Scientist: A lysine projects from a helix at this site on a Sphingobacterium VOC family protein, and I have a nanobody designed against it.

The target is: MKLDPIVAVQDVQKSAVWYERLLNLHNSHGGENFAVLQDSSGETIICLHQWAEHHHPSMENPDLAHGNGLILYFKTKDYQGIYDTAKEMQIKMIEDLHRNMNSKKMEFSFYDLDGYYISITEDHNYEG

The starting nanobody is: QVQLVESGGGLVQPGGSLRLSCAASGFIFSLTLFGWYRQAPGKQRELVARFAVGVEPKYADSVKGRFTISGDNAKNTVYLQMNSLKPEDTAVYYCNADNLTGPSDGEETNYWGQGTQVTVSS

Backbone model:
């Protein structure tokens, strides 16, 4: 089983460019209202969808809190390169680059253009 | 204040080439999403190409392989090289700029130039 996250955004093509630059992804979809963002191996990482498009109930009300209680948690070997790019893009950090006391891994966090919470962390397995 | 000024349009025969320029002032070039759009008589404005620093350009299917978008950070200018022009490329071409990063309220982040006419005719 594989999960493809689909998040509702105000401007699909602008958000796709933002994700492509920050996370080194590629938008493989040609439409204006939907984007499929893939890594260099062709794996789908996140999809972007226009609000209220195609009558999906979860995408009909942009005035509700975007992803409250959800973390888009990206584990990567290249967390430092993403951090440097985020600084070049002037992204405001919510939690600046630090070592997490529980996982012992480096991480940082910020919001995307639409207010979805993103955490970038050093690649690891969950261990107690 | 921000300004986008297009230039380089004109009359050209089929198979010819033109290079459009969009001089962007008042923008932080590396934080801006640029686009070329076109509007033919009686038709809706359509995307031709998009450019942003650090991202692969995107093209409309109808222009892939014939048009190339590029940017010059030092001159704050975005270019559209149009080769193998066809009568169907006849349109007013508009430069567009949008703030790529930072908190956005959706207002005053999307700007348009006044356009430059491209006419492809025998």
């Amino acid at each position: 089983m594989k999960l493809d996250p689909i998040v509702a955004v105000q401007d699909v093509q602008k958000s796709a460019v933002w994700y492509e630059r920050l996370l080194n992804l590629h938008n493989s979809h040609g439409g204006e209202n939907f984007a499929v963002l893939q890594d260099s191996s062709g794996e789908t990482i996140i999809c972007l969808h226009q609000w209220a498009e195609h009558h999906h109930p979860s995408m009909e009300n942009p005035d509700l809190a975007h992803g409250n209680g959800l973390i888009l948690y990206f584990k990567t070997k290249d967390y430092q390169g993403i951090y440097d790019t985020a600084k070049e893009m002037q992204i405001k950090m919510i939690e600046d680059l630090h070592r997490n006391m529980n996982s012992k891994k480096m991480e940082f966090s910020f919001y995307d253009l639409d207010g979805y919470y993103i955490s970038i962390t050093e690649d690891h397995n969950y261990e107690g | 204040q921000v300004q986008l000024v297009e230039s380089g349009g004109g009359l050209v025969q089929p198979g010819g080439s033109l290079r459009l320029s969009c001089a962007a002032s008042g923008f932080i070039f590396s934080l801006t999403l640029f686009g070329w759009y076109r509007q033919a008589p009686g038709k809706q404005r359509e995307l031709v190409a998009r450019f942003a620093v650090g991202v692969e350009p995107k093209y409309a299917d109808s222009v892939k392989g014939r048009f190339t978008i590029s940017g010059d950070n030092a001159k704050n200018t975005v270019y559209l090289q149009m080769n193998s022009l066809k009568p169907e490329d006849t349109a007013v071409y508009y430069c567009n700029a949008d703030n790529l990063t930072g908190p956005s309220d959706g207002e005053e982040t999307n700007y348009w130039g006044q356009g430059t006419q491209v006419t492809v005719s025998s």

Colleague: That is target Lys14, numbering each chain sequentially rather than by an antibody scheme. The structures and binding changes all come from a model's predictions, and none is measured. Each step is compared with the parent sequence, the best design so far.

Scientist: Binder Leu33 in CDR1 rests on target Lys14 and Val17, while Thr101 in CDR3 grazes target Met89 and Leu113. Does L33F with T101D enhance affinity?

Colleague: No, predicted affinity is greatly diminished, and the model cannot place the nanobody reliably. The ring may crowd the helix, or aspartate may suit its nonpolar neighbours poorly.

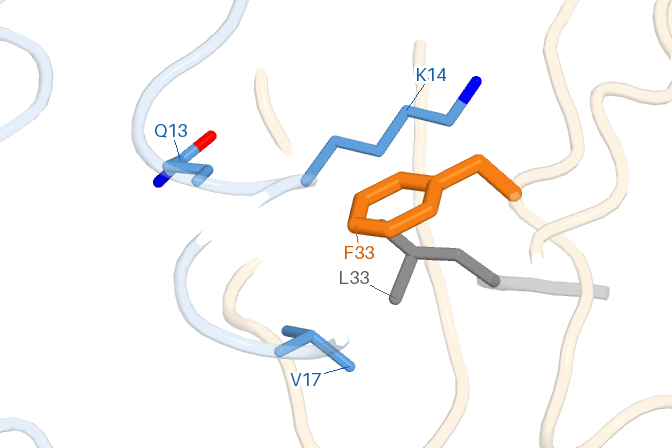
L33F is shown with the old side chain gray, the new one orange, and target Gln13, Lys14 and Val17 blue. These views use one predicted model apiece and draw its polar contacts as dashes; the discussion ignores those that don't recur across predictions.

Scientist: In CDR2, Gly54 brushes target Arg21 and Lys58 hydrogen-bonds to target Gln13. What happens with G54S and K58R?

Colleague: Predicted binding is roughly unchanged, so the parent stays. Arg58 bonds to the backbone of target Asn27, but Ser54 has no steady contact, and binder Arg50 and Val53 lose bonds to target Gln13 and Arg21. Gains and losses may cancel.

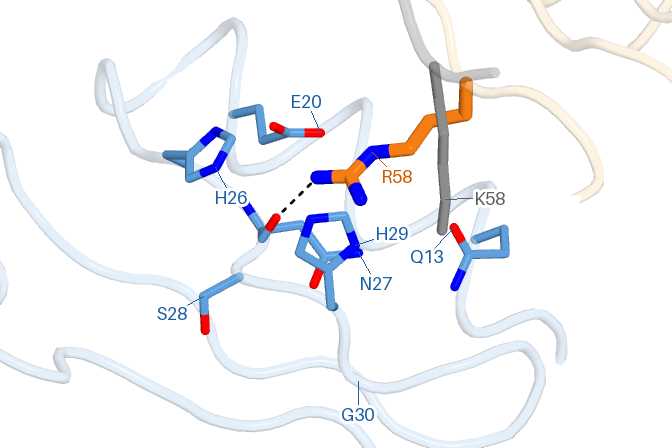
K58R is shown with target residues including Gln13, Glu20 and Asn27.

Scientist: In CDR3, Asn99's backbone bonds to target Lys14, and Gly102 has no lasting contact. If I order N99D with G102L, should I expect better or worse binding?

Colleague: Better, and this becomes the parent sequence. The backbones of Asp99 and Leu102 both bond to target Lys14. Binder Ser104 now meets target Gln10 and pairs backbones with target Leu113, though binder Val53 loses its hold on target Arg21. Replacing a flexible glycine may settle the loop, but either mutation could be responsible.

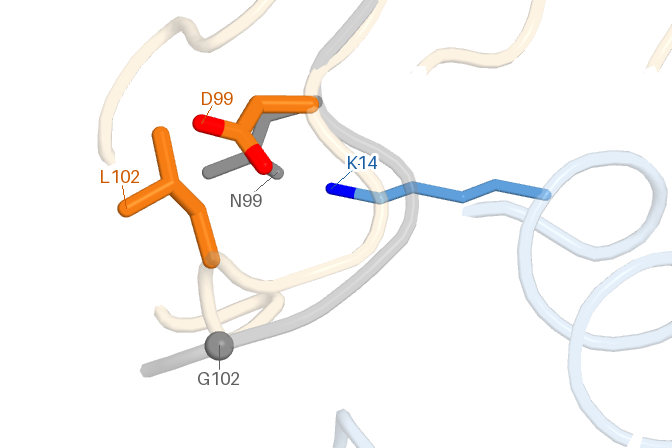
N99D and G102L are shown with target Lys14.

Scientist: Given those contacts at Asp99 and Ser104, does D99P with S104P give the target a stronger partner?

Colleague: No, a weaker one is predicted. Pro99 keeps its bond to target Lys14, but binder Leu102 loses its own, and Pro104 has no steady contact. Proline lacks an amide hydrogen and restricts the backbone, which may prevent pairing with target Leu113.

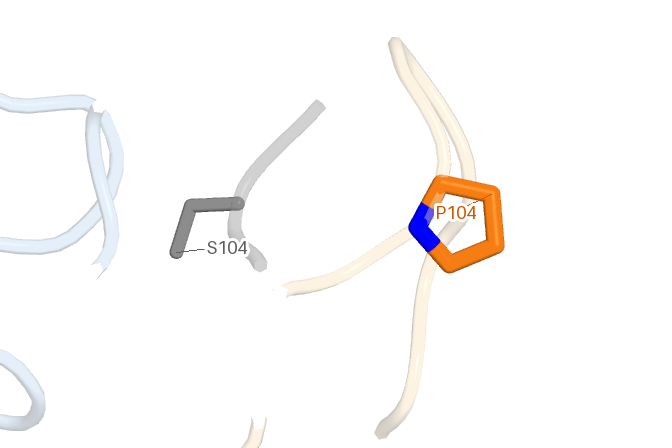
S104P is shown with the old binder laid onto the new pose.

Scientist: Binder Ile28 in CDR1 grazes target Gln90, and Thr101 grazes target Met89 and Gln90. Is I28D with T101I a downgrade?

Colleague: Yes, a large predicted downgrade. Ile101 presses against target Gln90, while Asp28 finds no steady partner. Binder Leu100 and Leu102 lose contacts with target Lys14, suggesting that CDR3 shifts unfavorably.

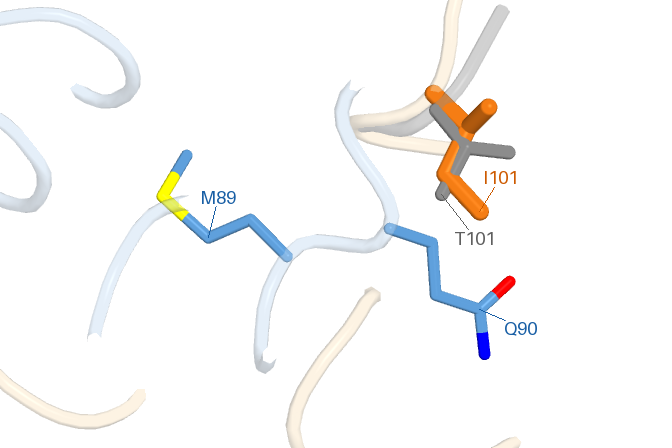
T101I is shown with target Met89 and Gln90.

Scientist: Binder Leu31 in CDR1 lies against target Met89 and Gln90, and Asp99's backbone holds target Lys14. Does L31F with D99E enhance affinity?

Colleague: No, modelled affinity is sharply diminished. Phe31 spreads across target Arg21, Thr85, Glu88 and Met89, and Glu99 keeps the backbone bond. But binder Leu102 and Ser104 lose theirs, which may outweigh the added packing.

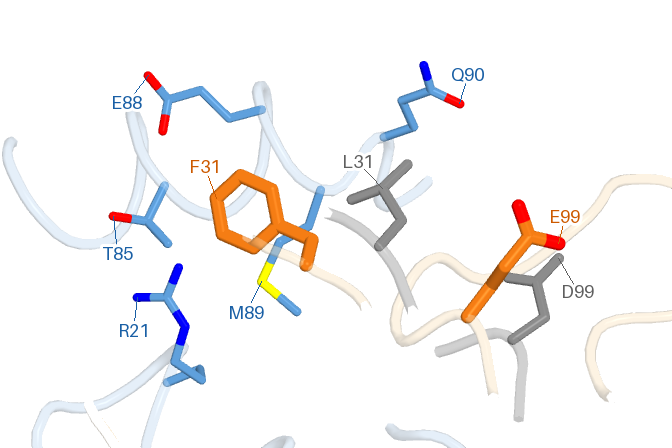
L31F and D99E are shown with target Arg21, Thr85, Glu88, Met89 and Gln90.

Scientist: Binder Val53 skims target Arg21, and Leu100 sits on target Lys14 and Val17. What happens with V53K and L100V?

Colleague: Predicted binding gets much weaker. Lys53's backbone bonds to target Arg21 and Val100 keeps the same partners, but binder Leu31, Leu33 and Val55 each lose packing. A positive charge near arginine, or the shorter valine, may disturb the fit.

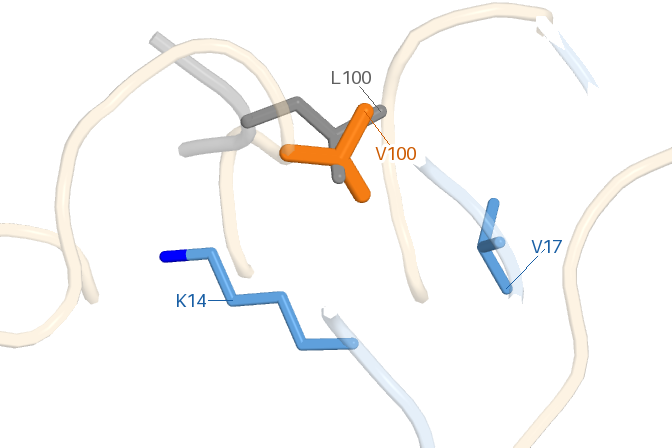
L100V is shown with target Lys14 and Val17.

Scientist: Binder Arg50 in CDR2 leans on target Gln13, and Leu102's backbone bonds to target Lys14. Does R50S with L102R bind better or worse?

Colleague: Better, by prediction, and both mutations join the parent sequence. Ser50 makes no steady contact, and Arg102 keeps the backbone bond. Binder Lys58 gains a salt bridge to target Glu20, and Gly106 a backbone bond to target Gln10. The benefit may therefore be indirect, through how the loops sit.

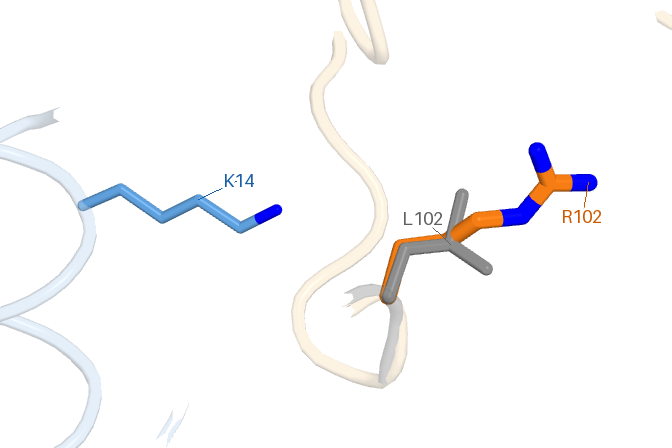
L102R is shown with target Lys14.

Scientist: Binder Arg102 now holds target Lys14, and Ser104 meets target Gln10 and Leu113. Does R102Y with S104P make a stronger partner?

Colleague: No, a far weaker one in the model. Tyr102 only brushes target Leu113, Pro104 disengages, and binder Gly106 loses its bond to target Gln10. This stretch of CDR3 seems to lose its anchoring.

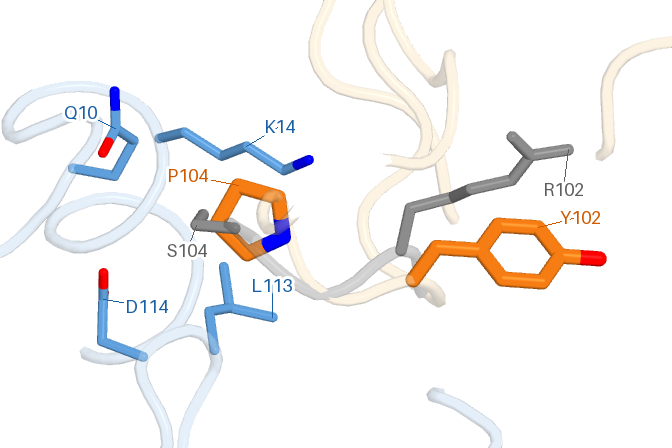
S104P and R102Y are shown with target Gln10, Lys14, Leu113 and Asp114.

Scientist: The backbones of binder Arg102 and Gly106 bond to target Lys14 and Gln10, respectively. Is R102L with G106D a downgrade?

Colleague: Yes, a predicted downgrade. Leu102 keeps its bond, but Asp106 does not, and binder Thr109 loses a hydrogen bond to target Lys14. Glycine may allow a turn that aspartate resists, though losing arginine could also matter.

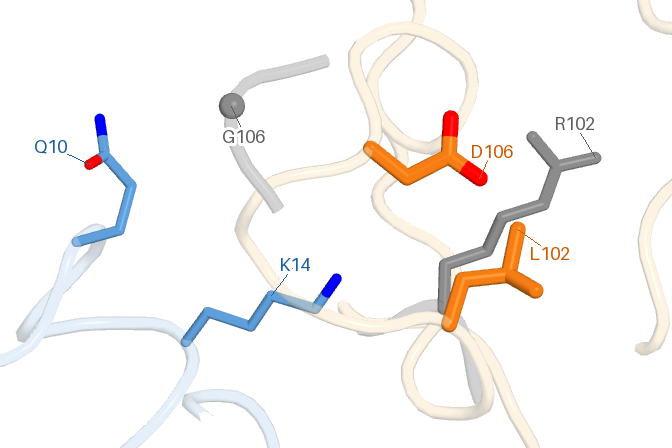
R102L and G106D are shown with target Gln10 and Lys14.

Scientist: Binder Leu33 covers target Lys14 and Val17, and Val55 in CDR2 touches target Glu20 and Arg21. Does L33I with V55D enhance affinity?

Colleague: No, computed affinity is greatly diminished, with no dependable pose to explain why. Isoleucine's branching might fit poorly, or aspartate might repel target Glu20.

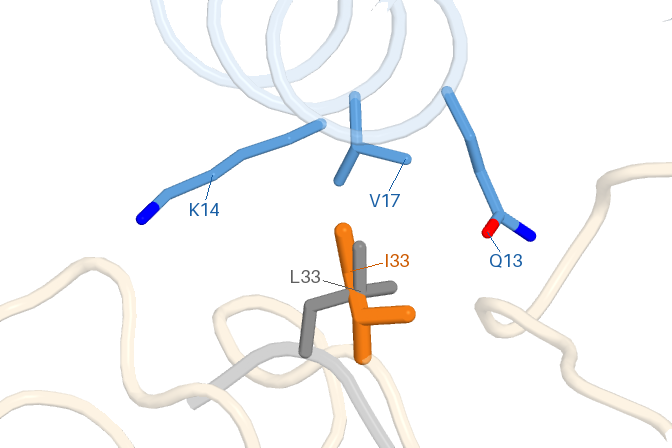
L33I is shown with target Gln13, Lys14 and Val17.

Scientist: Binder Leu33 and Leu100 share target Val17. What happens with L33F and L100I?

Colleague: Predicted binding gets much weaker, and the placement is again uncertain. Every variant replacing Leu33 behaves this way, suggesting that its shape matters, although each carries a second mutation.

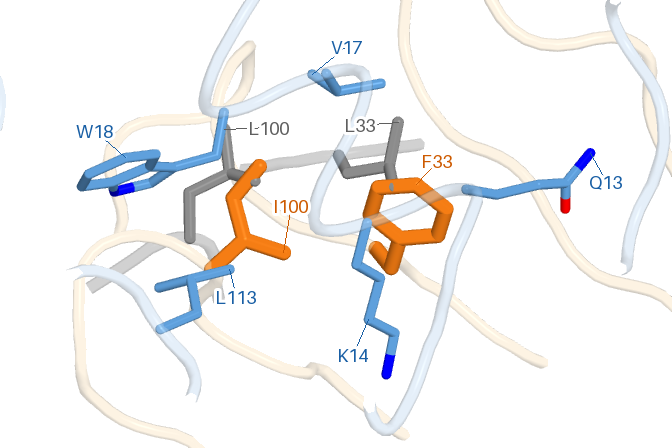
L100I and L33F are shown with target Gln13, Lys14, Val17, Trp18 and Leu113.

Scientist: Binder Ser30's backbone bonds to target Arg21, and Asp98 forms a salt bridge with target Lys14 near the like-charged target Asp11. Does S30Q with D98G bind better or worse?

Colleague: Worse; predicted binding drops. Gln30 keeps the backbone bond, but Gly98 hardly reaches the lysine, and binder Gly106 releases target Gln10. The salt bridge may be worth more than relief from repulsion.

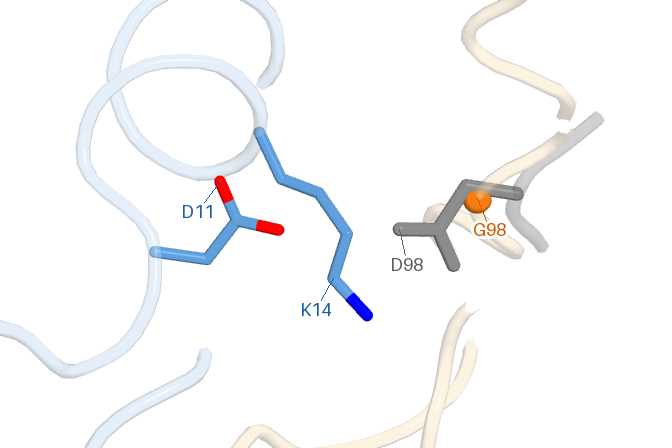
D98G is shown with target Asp11 and Lys14.

Scientist: With that bridge at binder Asp98, and Ser104 against target Gln10 and Leu113, does D98L with S104Y make a stronger partner?

Colleague: No, a weaker one is expected. Tyr104 keeps the backbone pairing, packs more widely and bonds to target Asp11 and Ser15. Leu98 touches target Lys14 but cannot pair with its charge, and binder Gly106 and Thr109 lose their bonds. Those losses probably outweigh the gains.

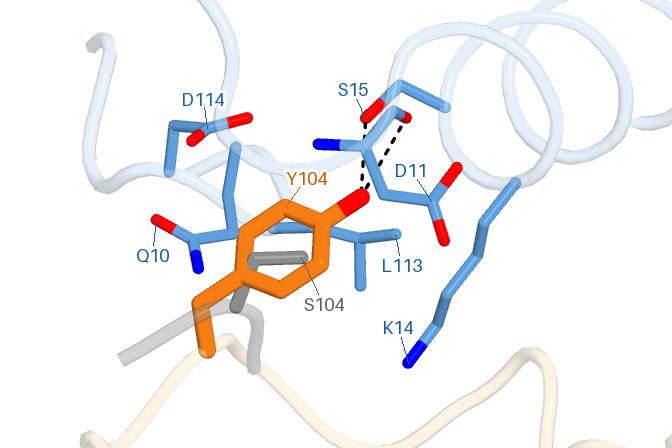
S104Y is shown with target Gln10, Asp11, Lys14, Ser15, Leu113 and Asp114.

Scientist: Binder Arg102 bonds to target Lys14, and Pro103 just skims target Leu113. Is R102Y with P103G a downgrade?

Colleague: Yes, a large one in the prediction. Tyr102 retains the bond and Gly103 the light touch, but binder Ser104 and Gly106 lose their backbone bonds. Proline may brace the loop, or tyrosine may displace it.

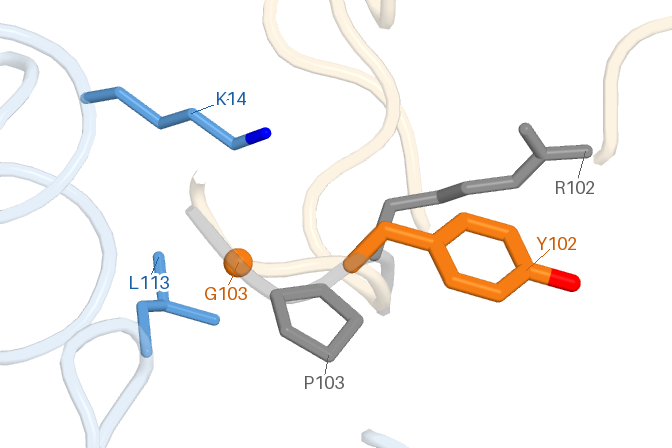
R102Y and P103G are shown with target Lys14 and Leu113.

Scientist: Which design is best overall?

Colleague: The one carrying R50S, N99D and G102R. It is predicted to bind far better than the start, with moderate confidence in the interface.

Its sequence is: QVQLVESGGGLVQPGGSLRLSCAASGFIFSLTLFGWYRQAPGKQRELVASFAVGVEPKYADSVKGRFTISGDNAKNTVYLQMNSLKPEDTAVYYCNADDLTRPSDGEETNYWGQGTQVTVSS

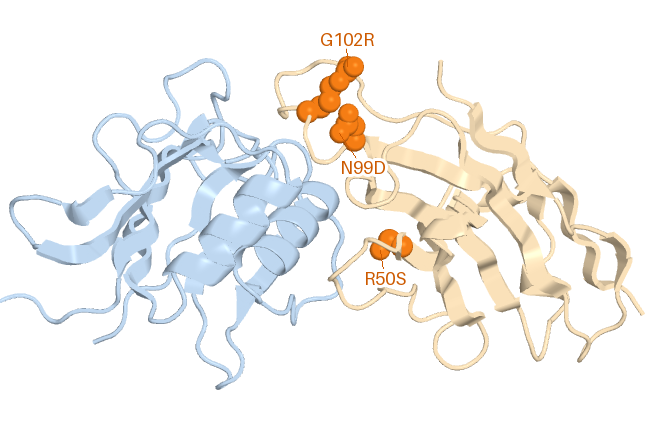
The final complex is shown with the target pale blue, the binder pale orange, and side chains that differ from the start as orange spheres.

Scientist: What does this target want from a binder?

Colleague: The predictions favor surrounding target Lys14 with an acidic side chain at binder position 98 and hydrogen bonds from Thr109 and the backbones of Asp99 and Arg102. They favor leucines at binder 33 and 100 over target Val17, and at 31 against target Met89 and Gln90. In CDR2, they favor nonpolar Val55 and positive Lys58 beside target Glu20, with a small serine at 50 accompanying Arg102. Binder Pro103, Ser104 and Gly106 appear to shape the backbone for target Leu113 and Gln10.

Because the mutations come in pairs, individual blame is uncertain. Still, the predictions argue against reshaping binder Leu33, removing the charge at 98, placing tyrosine at 102 or proline at 104, and adding bulky contacts at the expense of CDR3's backbone bonds.